Biochemist: The target is a helix-turn-helix transcriptional regulator from Actinomycetes.

Target sequence: MIDGSCQTFVSDCQVRAAAELINHAWDPVVLSALRLGPTRRKELLMRIAGVSDKVLTQALQRLQARGLVVKVSSTDQASGRAGVVYQLSMLGESFANGPLAQLAQWAADNQDELVGPSATS

Starting nanobody, numbered sequentially: EVQLVESGGGLVQAGGSLRLSCVASGITVETAYLAWYRQPPGNERDWVATISPERILYADSVKGRFTVSRDNAKNTLYLQMNSLEPEDTATYYCWDYQRRIWGQGTLVTVSS

The predicted pose of the binder on its target:
């Protein structure tokens, strides 16, 4: 590790804290998928191409533990049945629609100049 | 330009009904991901219902009393509110998830 600990560079503590919210590759993808509103788990699994059931479960657990995603009860008009949906918390909305969206936009704007890693998860 | 304009709010007695409208410009309501939210006085905005091309979902607090619908020819989203209670008093907002815009809101006051 470089000697860039938080105690050495106080402002870097906030950078590290923010980066840890998306340390796992699928976590930001799940956050992005939830920008379209409260979503049943089945639809999240279908909406996120390539994610396995186990990986989605782990991502949702981490995001809930971090306070970015919450489960709520809802009723589907077509079936009339209650069920669980996932949605962004207030903090999750702030992160997903602010910094995360800005990161995605920056990557899109700079994709030709990035050395190989535009596809890194 | 993209705009959402709510209307239809007002004062109603408990047990009454109101229909709110959200007229959209620059957004095609038929294919959009839209929602109704409400903000009670002195409180945060609460989710009421979401409408998307795939399904309509309701918060438990309004289940069976509120109905969301759309008129694609008028490019308008509706919220039919029945069996209104004083706790339904709030400013009601239309929201577009994709464009991240709110309408100006329409006030509903339910008196006992």
């Amino acid at each position: 590790m470089i000697d860039g600990s938080c105690q050495t560079f106080v402002s870097d503590c906030q950078v590290r804290a923010a980066a840890e919210l998306i340390n796992h590759a699928w976590d930001p993808v799940v956050l992005s998928a939830l920008r379209l509103g409260p979503t049943r788990r089945k639809e999240l699994l279908m909406r996120i191409a390539g994610v396995s059931d186990k990986v989605l479960t782990q991502a949702l657990q981490r995001l809930q533990a971090r306070g970015l995603v919450v489960k709520v009860s809802s009723t589907d008009q077509a079936s009339g049945r209650a069920g669980v949906v996932y949605q962004l918390s207030m903090l999750g909305e702030s992160f997903a629609n602010g910094p995360l969206a800005q990161l995605a936009q920056w990557a899109a704007d700079n994709q030709d100049e990035l050395v190989g890693p535009s596809a890194t998860s | 330009e993209v705009q959402l304009v709510e209307s239809g709010g007002g004062l109603v007695q408990a047990g009454g009904s109101l229909r709110l409208s959200c007229v959209a410009s620059g957004i095609t309501v038929e294919t959009a991901y839209l929602a109704w939210y409400r903000q009670p006085p002195g409180n945060e905005r609460d989710w009421v219902a979401t409408i998307s091309p795939e399904r309509i979902l309701y918060a438990d607090s309004v289940k069976g009393r509120f109905t969301v619908s759309r008129d694609n020819a008028k490019n308008t989203l509706y919220l039919q509110m029945n069996s209104l209670e004083p706790e339904d008093t709030a400013t009601y907002y239309c929201w577009d998830y994709q464009r991240r815009i709110w309408g100006q809101g329409t006030l509903v006051t339910v008196s006992s």

Structural biologist: The structures and binding outcomes are all computational estimates, and none has been measured.

Biochemist: The binder's Y97, in CDR3, lies against target R35, L36, G37 and P38. Would Y97R hurt binding?

Structural biologist: Yes, it's predicted to hurt badly. No reliable bound arrangement emerges. Arginine probably cannot replace the ring's flat surface, and it brings positive charge near target R35.

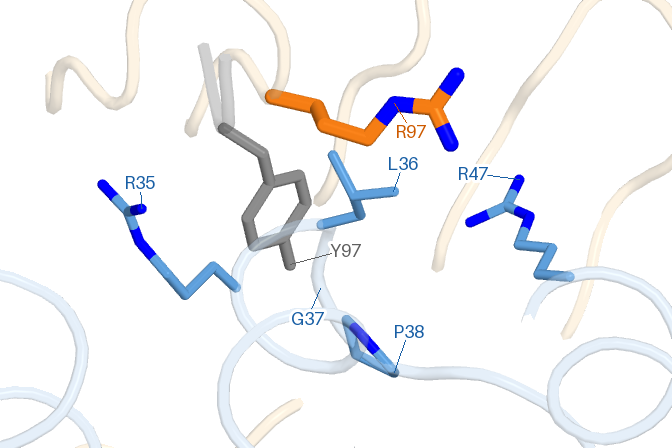
Y97R beside target R35 through P38, with the old side chain gray, the new one orange and target residues blue. These views use one predicted model apiece and draw its polar contacts as dashes; the discussion ignores those that don't recur across predictions.

Biochemist: R100, also in CDR3, forms a salt bridge with target E93 and hydrogen bonds to N97 and the R35 backbone. How would R100Y change the interaction?

Structural biologist: It would likely weaken it. Tyrosine touches target E93 and N97 without those polar bonds. Their loss may matter, or the bulky ring may simply fit poorly.

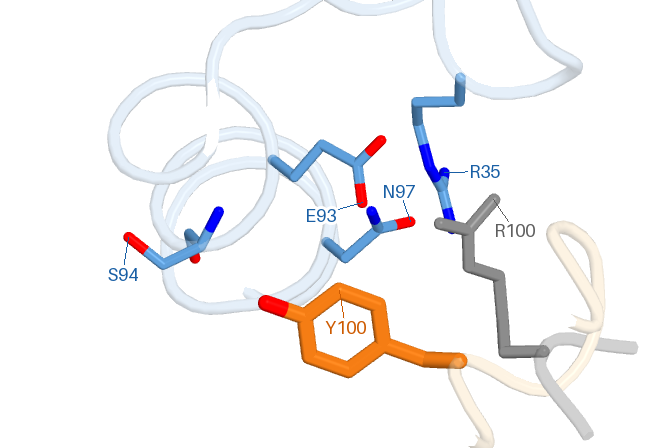
R100Y near target R35, E93 and N97.

Biochemist: T50, in CDR2, only grazes target P38. Is T50Y a stronger binder, a weaker one, or no change?

Structural biologist: Stronger, by prediction, so it becomes the parent sequence. Tyrosine covers target G37 and P38 and hydrogen-bonds to the L36 backbone. Glycine and proline offer good surfaces for a ring, which probably fills space that threonine leaves empty.

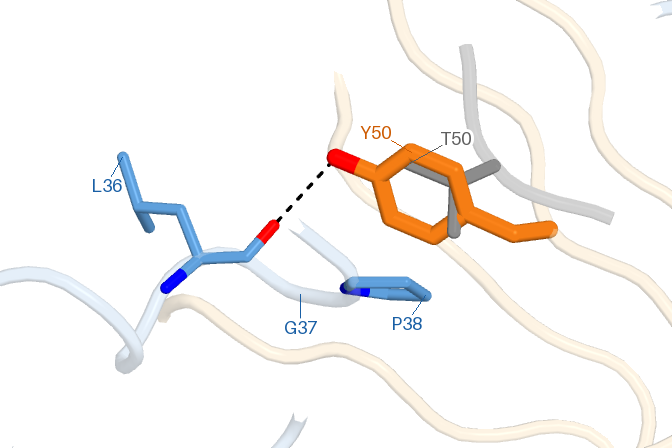
T50Y at target L36, G37 and P38.

Biochemist: In CDR2, R55 pairs with target E43, close to the like-charged R40, while I56 touches target Q77 and bonds with it backbone to backbone. Would R55Y/I56L hurt?

Structural biologist: Yes, it's expected to. Y55 hydrogen-bonds to the backbone of target P38 and R40, but the salt bridge goes, and L56 has no lasting contact. Either loss could be responsible.

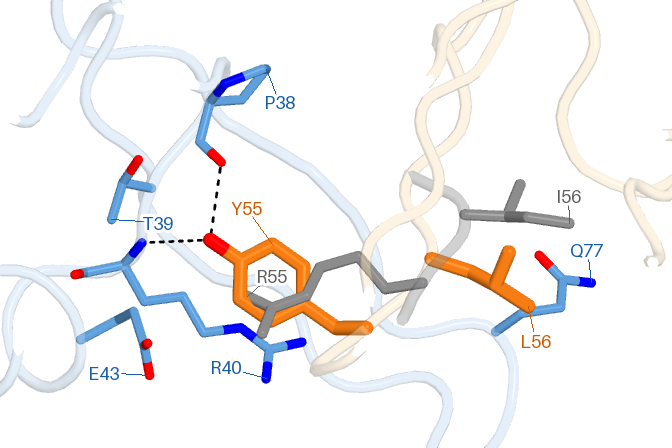
R55Y/I56L near target P38, R40, E43 and Q77.

Biochemist: W95, in CDR3, rests against target E93. What would W95H do?

Structural biologist: It should strengthen binding, and this candidate becomes the parent. Histidine keeps the contact and adds a hydrogen bond to target E93. A smaller, more polar ring seems a better neighbor for a carboxylate.

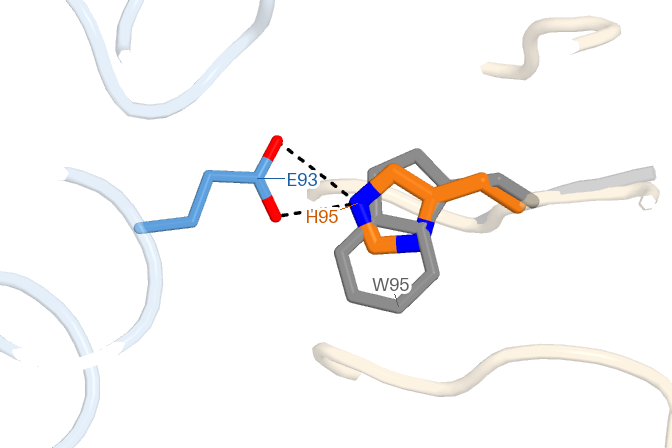
W95H beside target E93.

Biochemist: L57, in CDR2, touches target P38 and D76. Where does L57S fall: stronger, weaker or unchanged?

Structural biologist: Much weaker, in the prediction. Serine only skims target T75, D76 and Q77, and the binder's H95 loses its hold on target E93. Removing leucine's bulk probably leaves a gap and lets the binder shift.

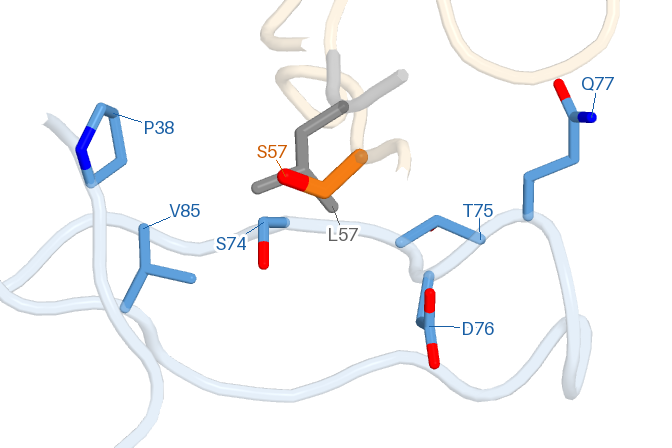
L57S near target P38, T75, D76 and Q77.

Biochemist: Y33, in CDR1, touches target L36, and R55 has its salt bridge to target E43. Would Y33I/R55A hurt?

Structural biologist: Yes, the predicted loss is large. I33 hardly reaches target L36, A55 makes no stable contact, and the binder's Y50 loses its hold on target L36 and G37. The missing salt bridge is a plausible cause, but the two mutations can't be separated.

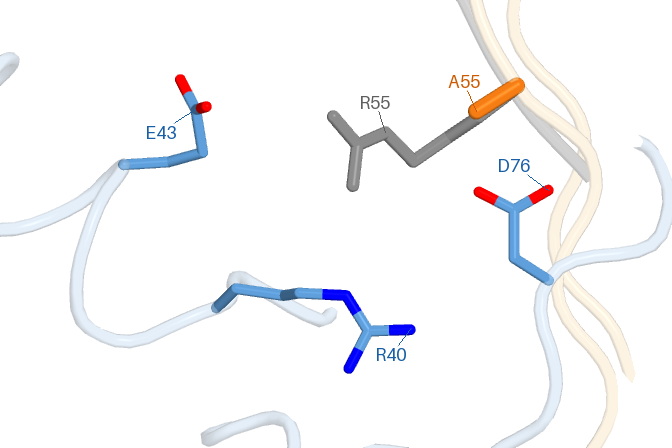
R55A near target R40, E43 and D76.

Biochemist: H95 hydrogen-bonds to target E93, while R100 now touches target N97 and sits near the like-charged R35. How would H95W/R100Y affect things?

Structural biologist: They should weaken binding. W95 only brushes target E93, although Y100 gains a hydrogen bond to target R35. That agrees with the earlier candidates, where each of these large rings is the less favorable choice.

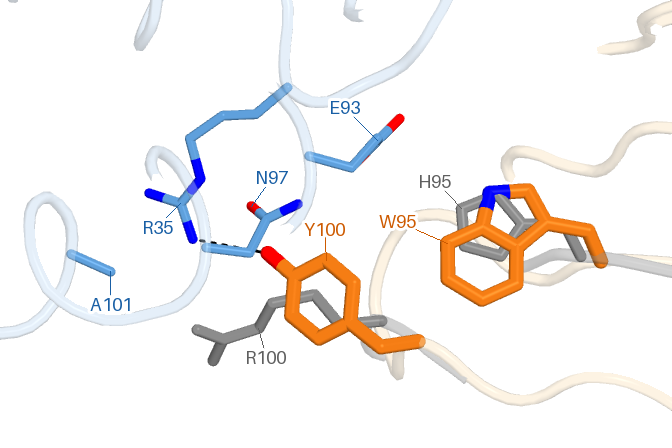
H95W/R100Y near target R35, E93 and N97.

Biochemist: Take I56R/H95W, where I56 contacts target Q77 and H95 bonds to target E93. Stronger, weaker or no change?

Structural biologist: Weaker, as modelled. R56 preserves the contacts with target Q77, including the backbone bond. W95 loses the hydrogen bond to target E93, though the binder's R100 regains its salt bridge there. Undoing W95H could explain the drop, so arginine's own effect is unclear.

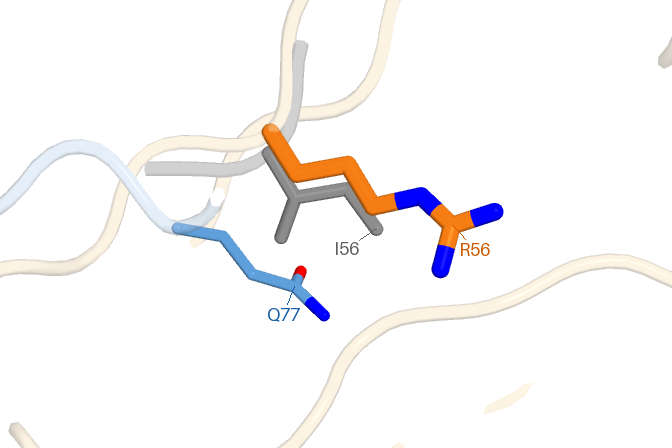
I56R beside target Q77.

Biochemist: Y50 covers target G37 and P38 and bonds to the L36 backbone. Would Y50L hurt?

Structural biologist: Yes, severely, according to the prediction. Leucine still touches target G37 and P38, but the hydrogen bond goes, and the binder's L57 leaves target P38. A branched side chain seems a poor substitute for a flat ring here.

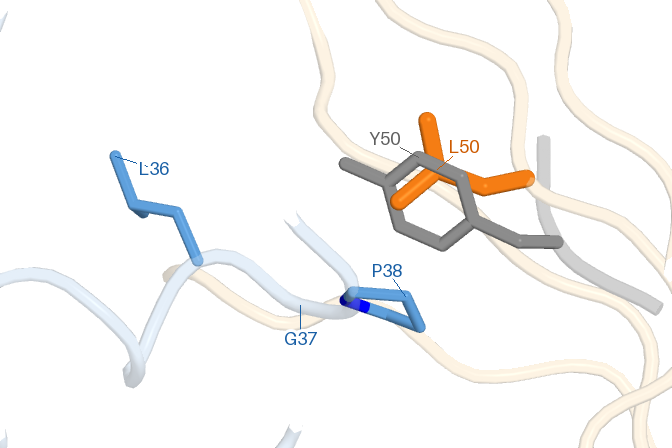
Y50L at target L36, G37 and P38.

Biochemist: L57 meets target P38 and D76, and Y97 meets target L36 and G37. How would L57K/Y97S change the interaction?

Structural biologist: It's predicted to weaken it greatly, with no credible docked structure to inspect. Both positions are already sensitive on their own, so losing either hydrophobic side chain might be enough.

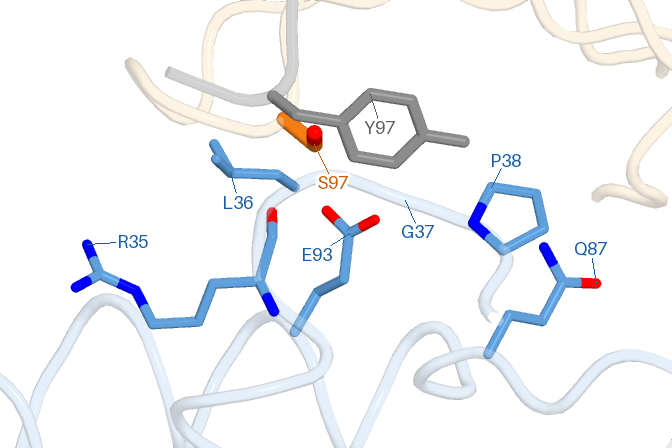
Y97S laid onto the parent's pose, near target L36, G37 and P38.

Biochemist: Back to Y50, on the target's L36 to P38 loop. Which bin does Y50G go in?

Structural biologist: A far weaker predicted binder, whose placement on the target is uncertain. Glycine removes the whole side chain, presumably leaving the loop uncovered and making CDR2 more flexible.

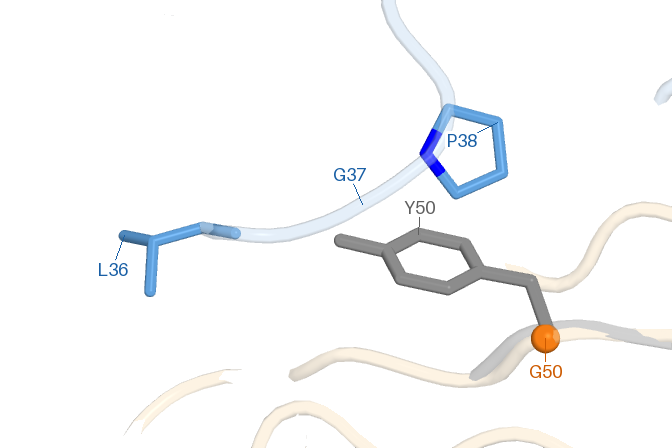
Y50G laid onto the parent's pose, near target L36, G37 and P38.

Biochemist: Y33 touches target L36, and R100 touches target N97 near R35. Would Y33K/R100H hurt?

Structural biologist: No, likely no real effect, so the parent stays. K33 still reaches target L36, and H100 hydrogen-bonds to target R35 and N97. Meanwhile, the binder's Y50 and H95 lose some contacts, so gains and losses may cancel.

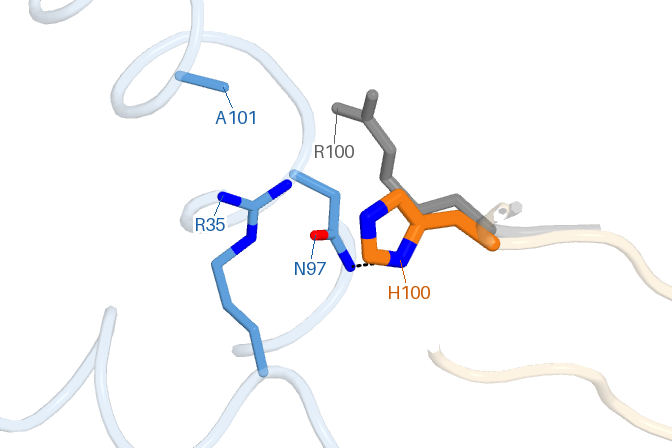
R100H near target R35 and N97.

Biochemist: What would Y97I do, given that the tyrosine lies on target L36 and G37?

Structural biologist: It should weaken binding sharply, and no dependable complex is predicted. Isoleucine is hydrophobic, so that property alone appears insufficient. With arginine also unfavorable, the position probably needs tyrosine's shape or reach.

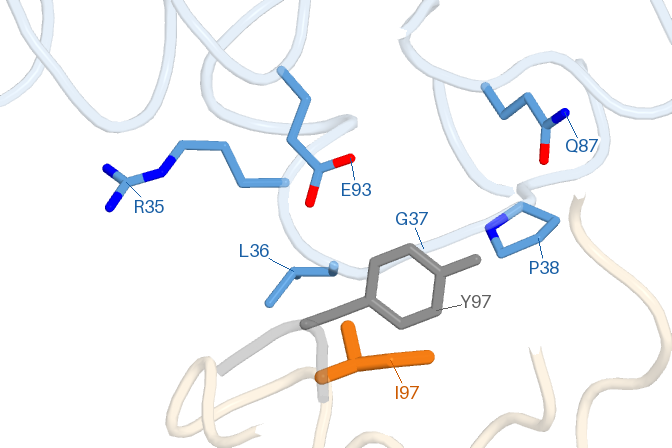
Y97I near target L36, G37 and P38.

Biochemist: L57 touches target P38 and D76. Its neighbor Y58 bonds backbone to backbone with target T75, and both touches and hydrogen-bonds to Q77. How would you sort L57Y/Y58H?

Structural biologist: No change is expected, and the parent is kept. Y57 lies against target R40, D76 and V85, while H58 retains the bonds to target T75 and Q77. Position 57 seems to have room for a larger residue, and the backbone pairing at 58 survives a different side chain.

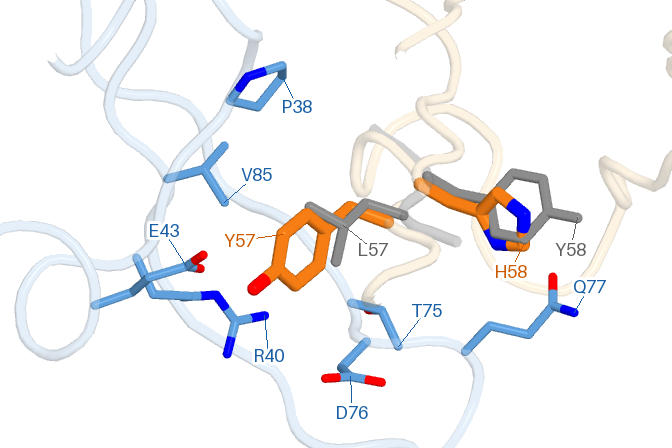
L57Y/Y58H near target R40, T75, D76, Q77 and V85.

Biochemist: Would Y33R alone hurt, with Y33 sitting against target L36?

Structural biologist: No, the predicted binding is about the same, and the mutation isn't carried forward. Arginine still touches target L36, as lysine does. A long side chain can probably supply that contact without an aromatic ring.

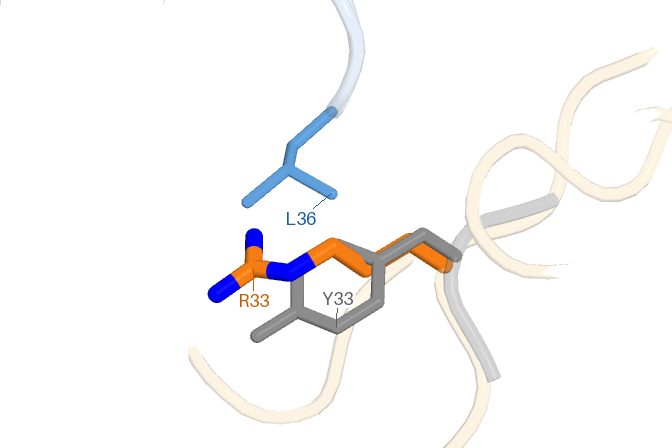
Y33R beside target L36.

Biochemist: And how would Y33R/L57V change things, with Y33 on target L36 and L57 on target P38 and D76?

Structural biologist: It would weaken the modelled interaction. R33 keeps its contact with target L36, though near the target's like-charged R47. V57 makes only glancing contact with target S74, T75 and V85. Since Y33R alone is neutral, valine is the likely cause, apparently too short to replace leucine.

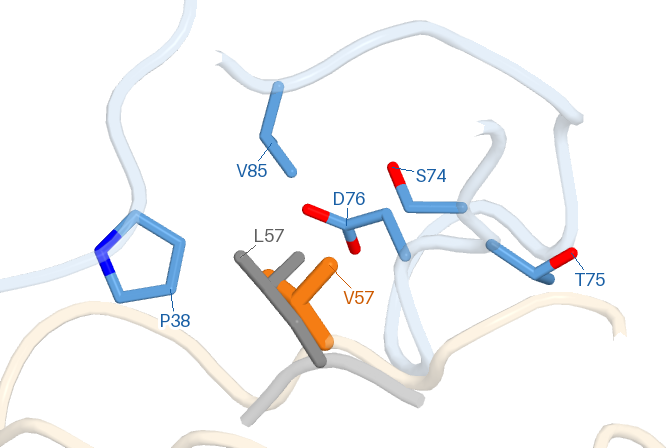
L57V near target P38, S74, T75, D76 and V85.

Biochemist: Y58 bonds to target T75 and Q77, and R100 touches target N97 near R35. Is Y58Q/R100A stronger, weaker or unchanged?

Structural biologist: Stronger, by prediction, making it the new parent. Q58 keeps the bonds to target T75 and Q77, and A100 still touches target N97 with no charge to repel R35. In the binder's framework, D60 gains contact with target S74, and the V68 backbone bonds to target Q77. Less repulsion or a closer fit could explain it, but neither mutation can take the credit alone.

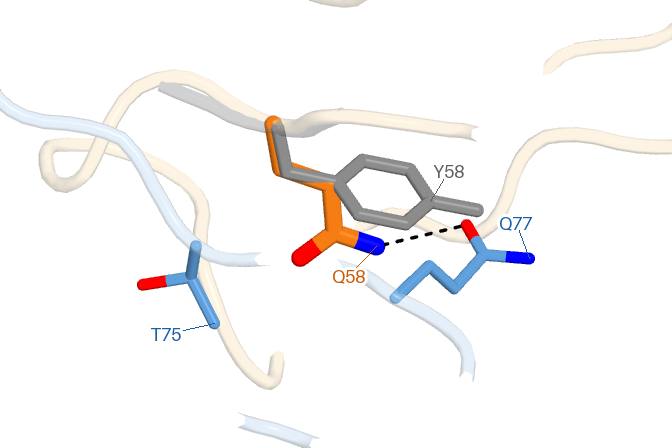
Y58Q beside target T75 and Q77.

Biochemist: Y50 still covers target G37 and P38 and bonds to the L36 backbone. Would Y50F hurt?

Structural biologist: No, likely no real effect, so tyrosine stays. Phenylalanine keeps the contact with target P38 but loses those with L36 and G37. Set against the leucine and glycine candidates, this suggests the aromatic ring matters much more than the hydroxyl's hydrogen bond.

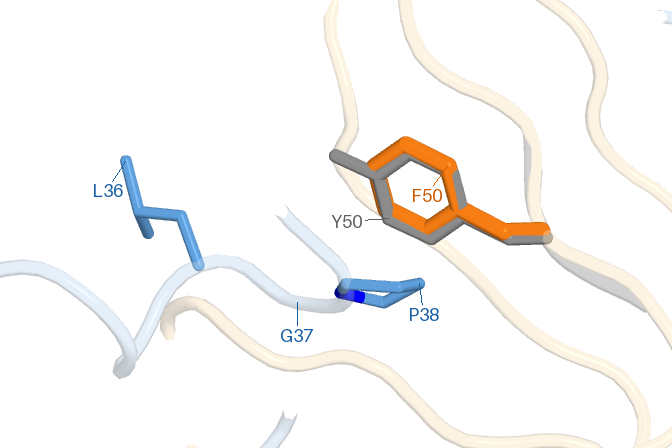
Y50F at target L36, G37 and P38.

Biochemist: Which design comes out best overall?

Structural biologist: The one carrying T50Y/W95H/Y58Q/R100A. It is predicted to bind far better than the starting nanobody, with a confidently modelled interface.

Final sequence: EVQLVESGGGLVQAGGSLRLSCVASGITVETAYLAWYRQPPGNERDWVAYISPERILQADSVKGRFTVSRDNAKNTLYLQMNSLEPEDTATYYCHDYQRAIWGQGTLVTVSS

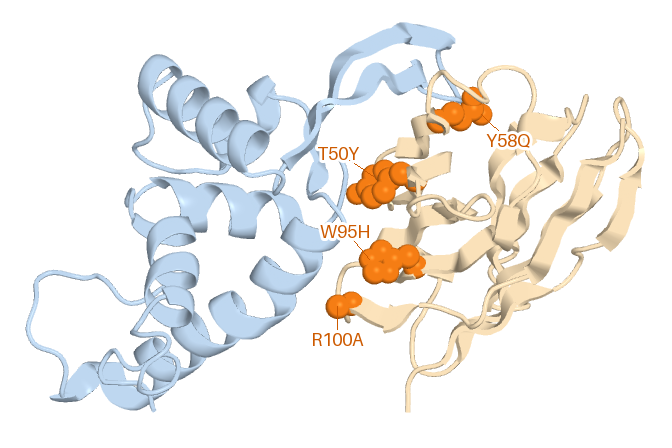
The final complex, with the target pale blue, the binder pale orange and side chains that differ from the start as orange spheres.

Biochemist: So what does this target want from a binder?

Structural biologist: Above all, the predictions favor aromatic cover for the target's L36 to P38 loop: tyrosine or phenylalanine at binder position 50, and tyrosine at 97. Binder position 33, beside target L36, is more forgiving and accepts tyrosine or arginine.

Along the target's T75 to Q77 stretch, they favor keeping the backbone bonds from binder positions 56 and 58, with a substantial side chain at 57, either leucine or possibly tyrosine. Histidine at binder position 95 suits target E93 better than tryptophan does. Keeping the binder's R55 opposite target E43 looks prudent, and glutamine at 58 with alanine at 100 is favored as a pair, though those conclusions rest on combined mutations.

The predictions argue against small or aliphatic residues at binder position 50, arginine or isoleucine at 97, tyrosine at 100, and shortening L57 to valine or serine.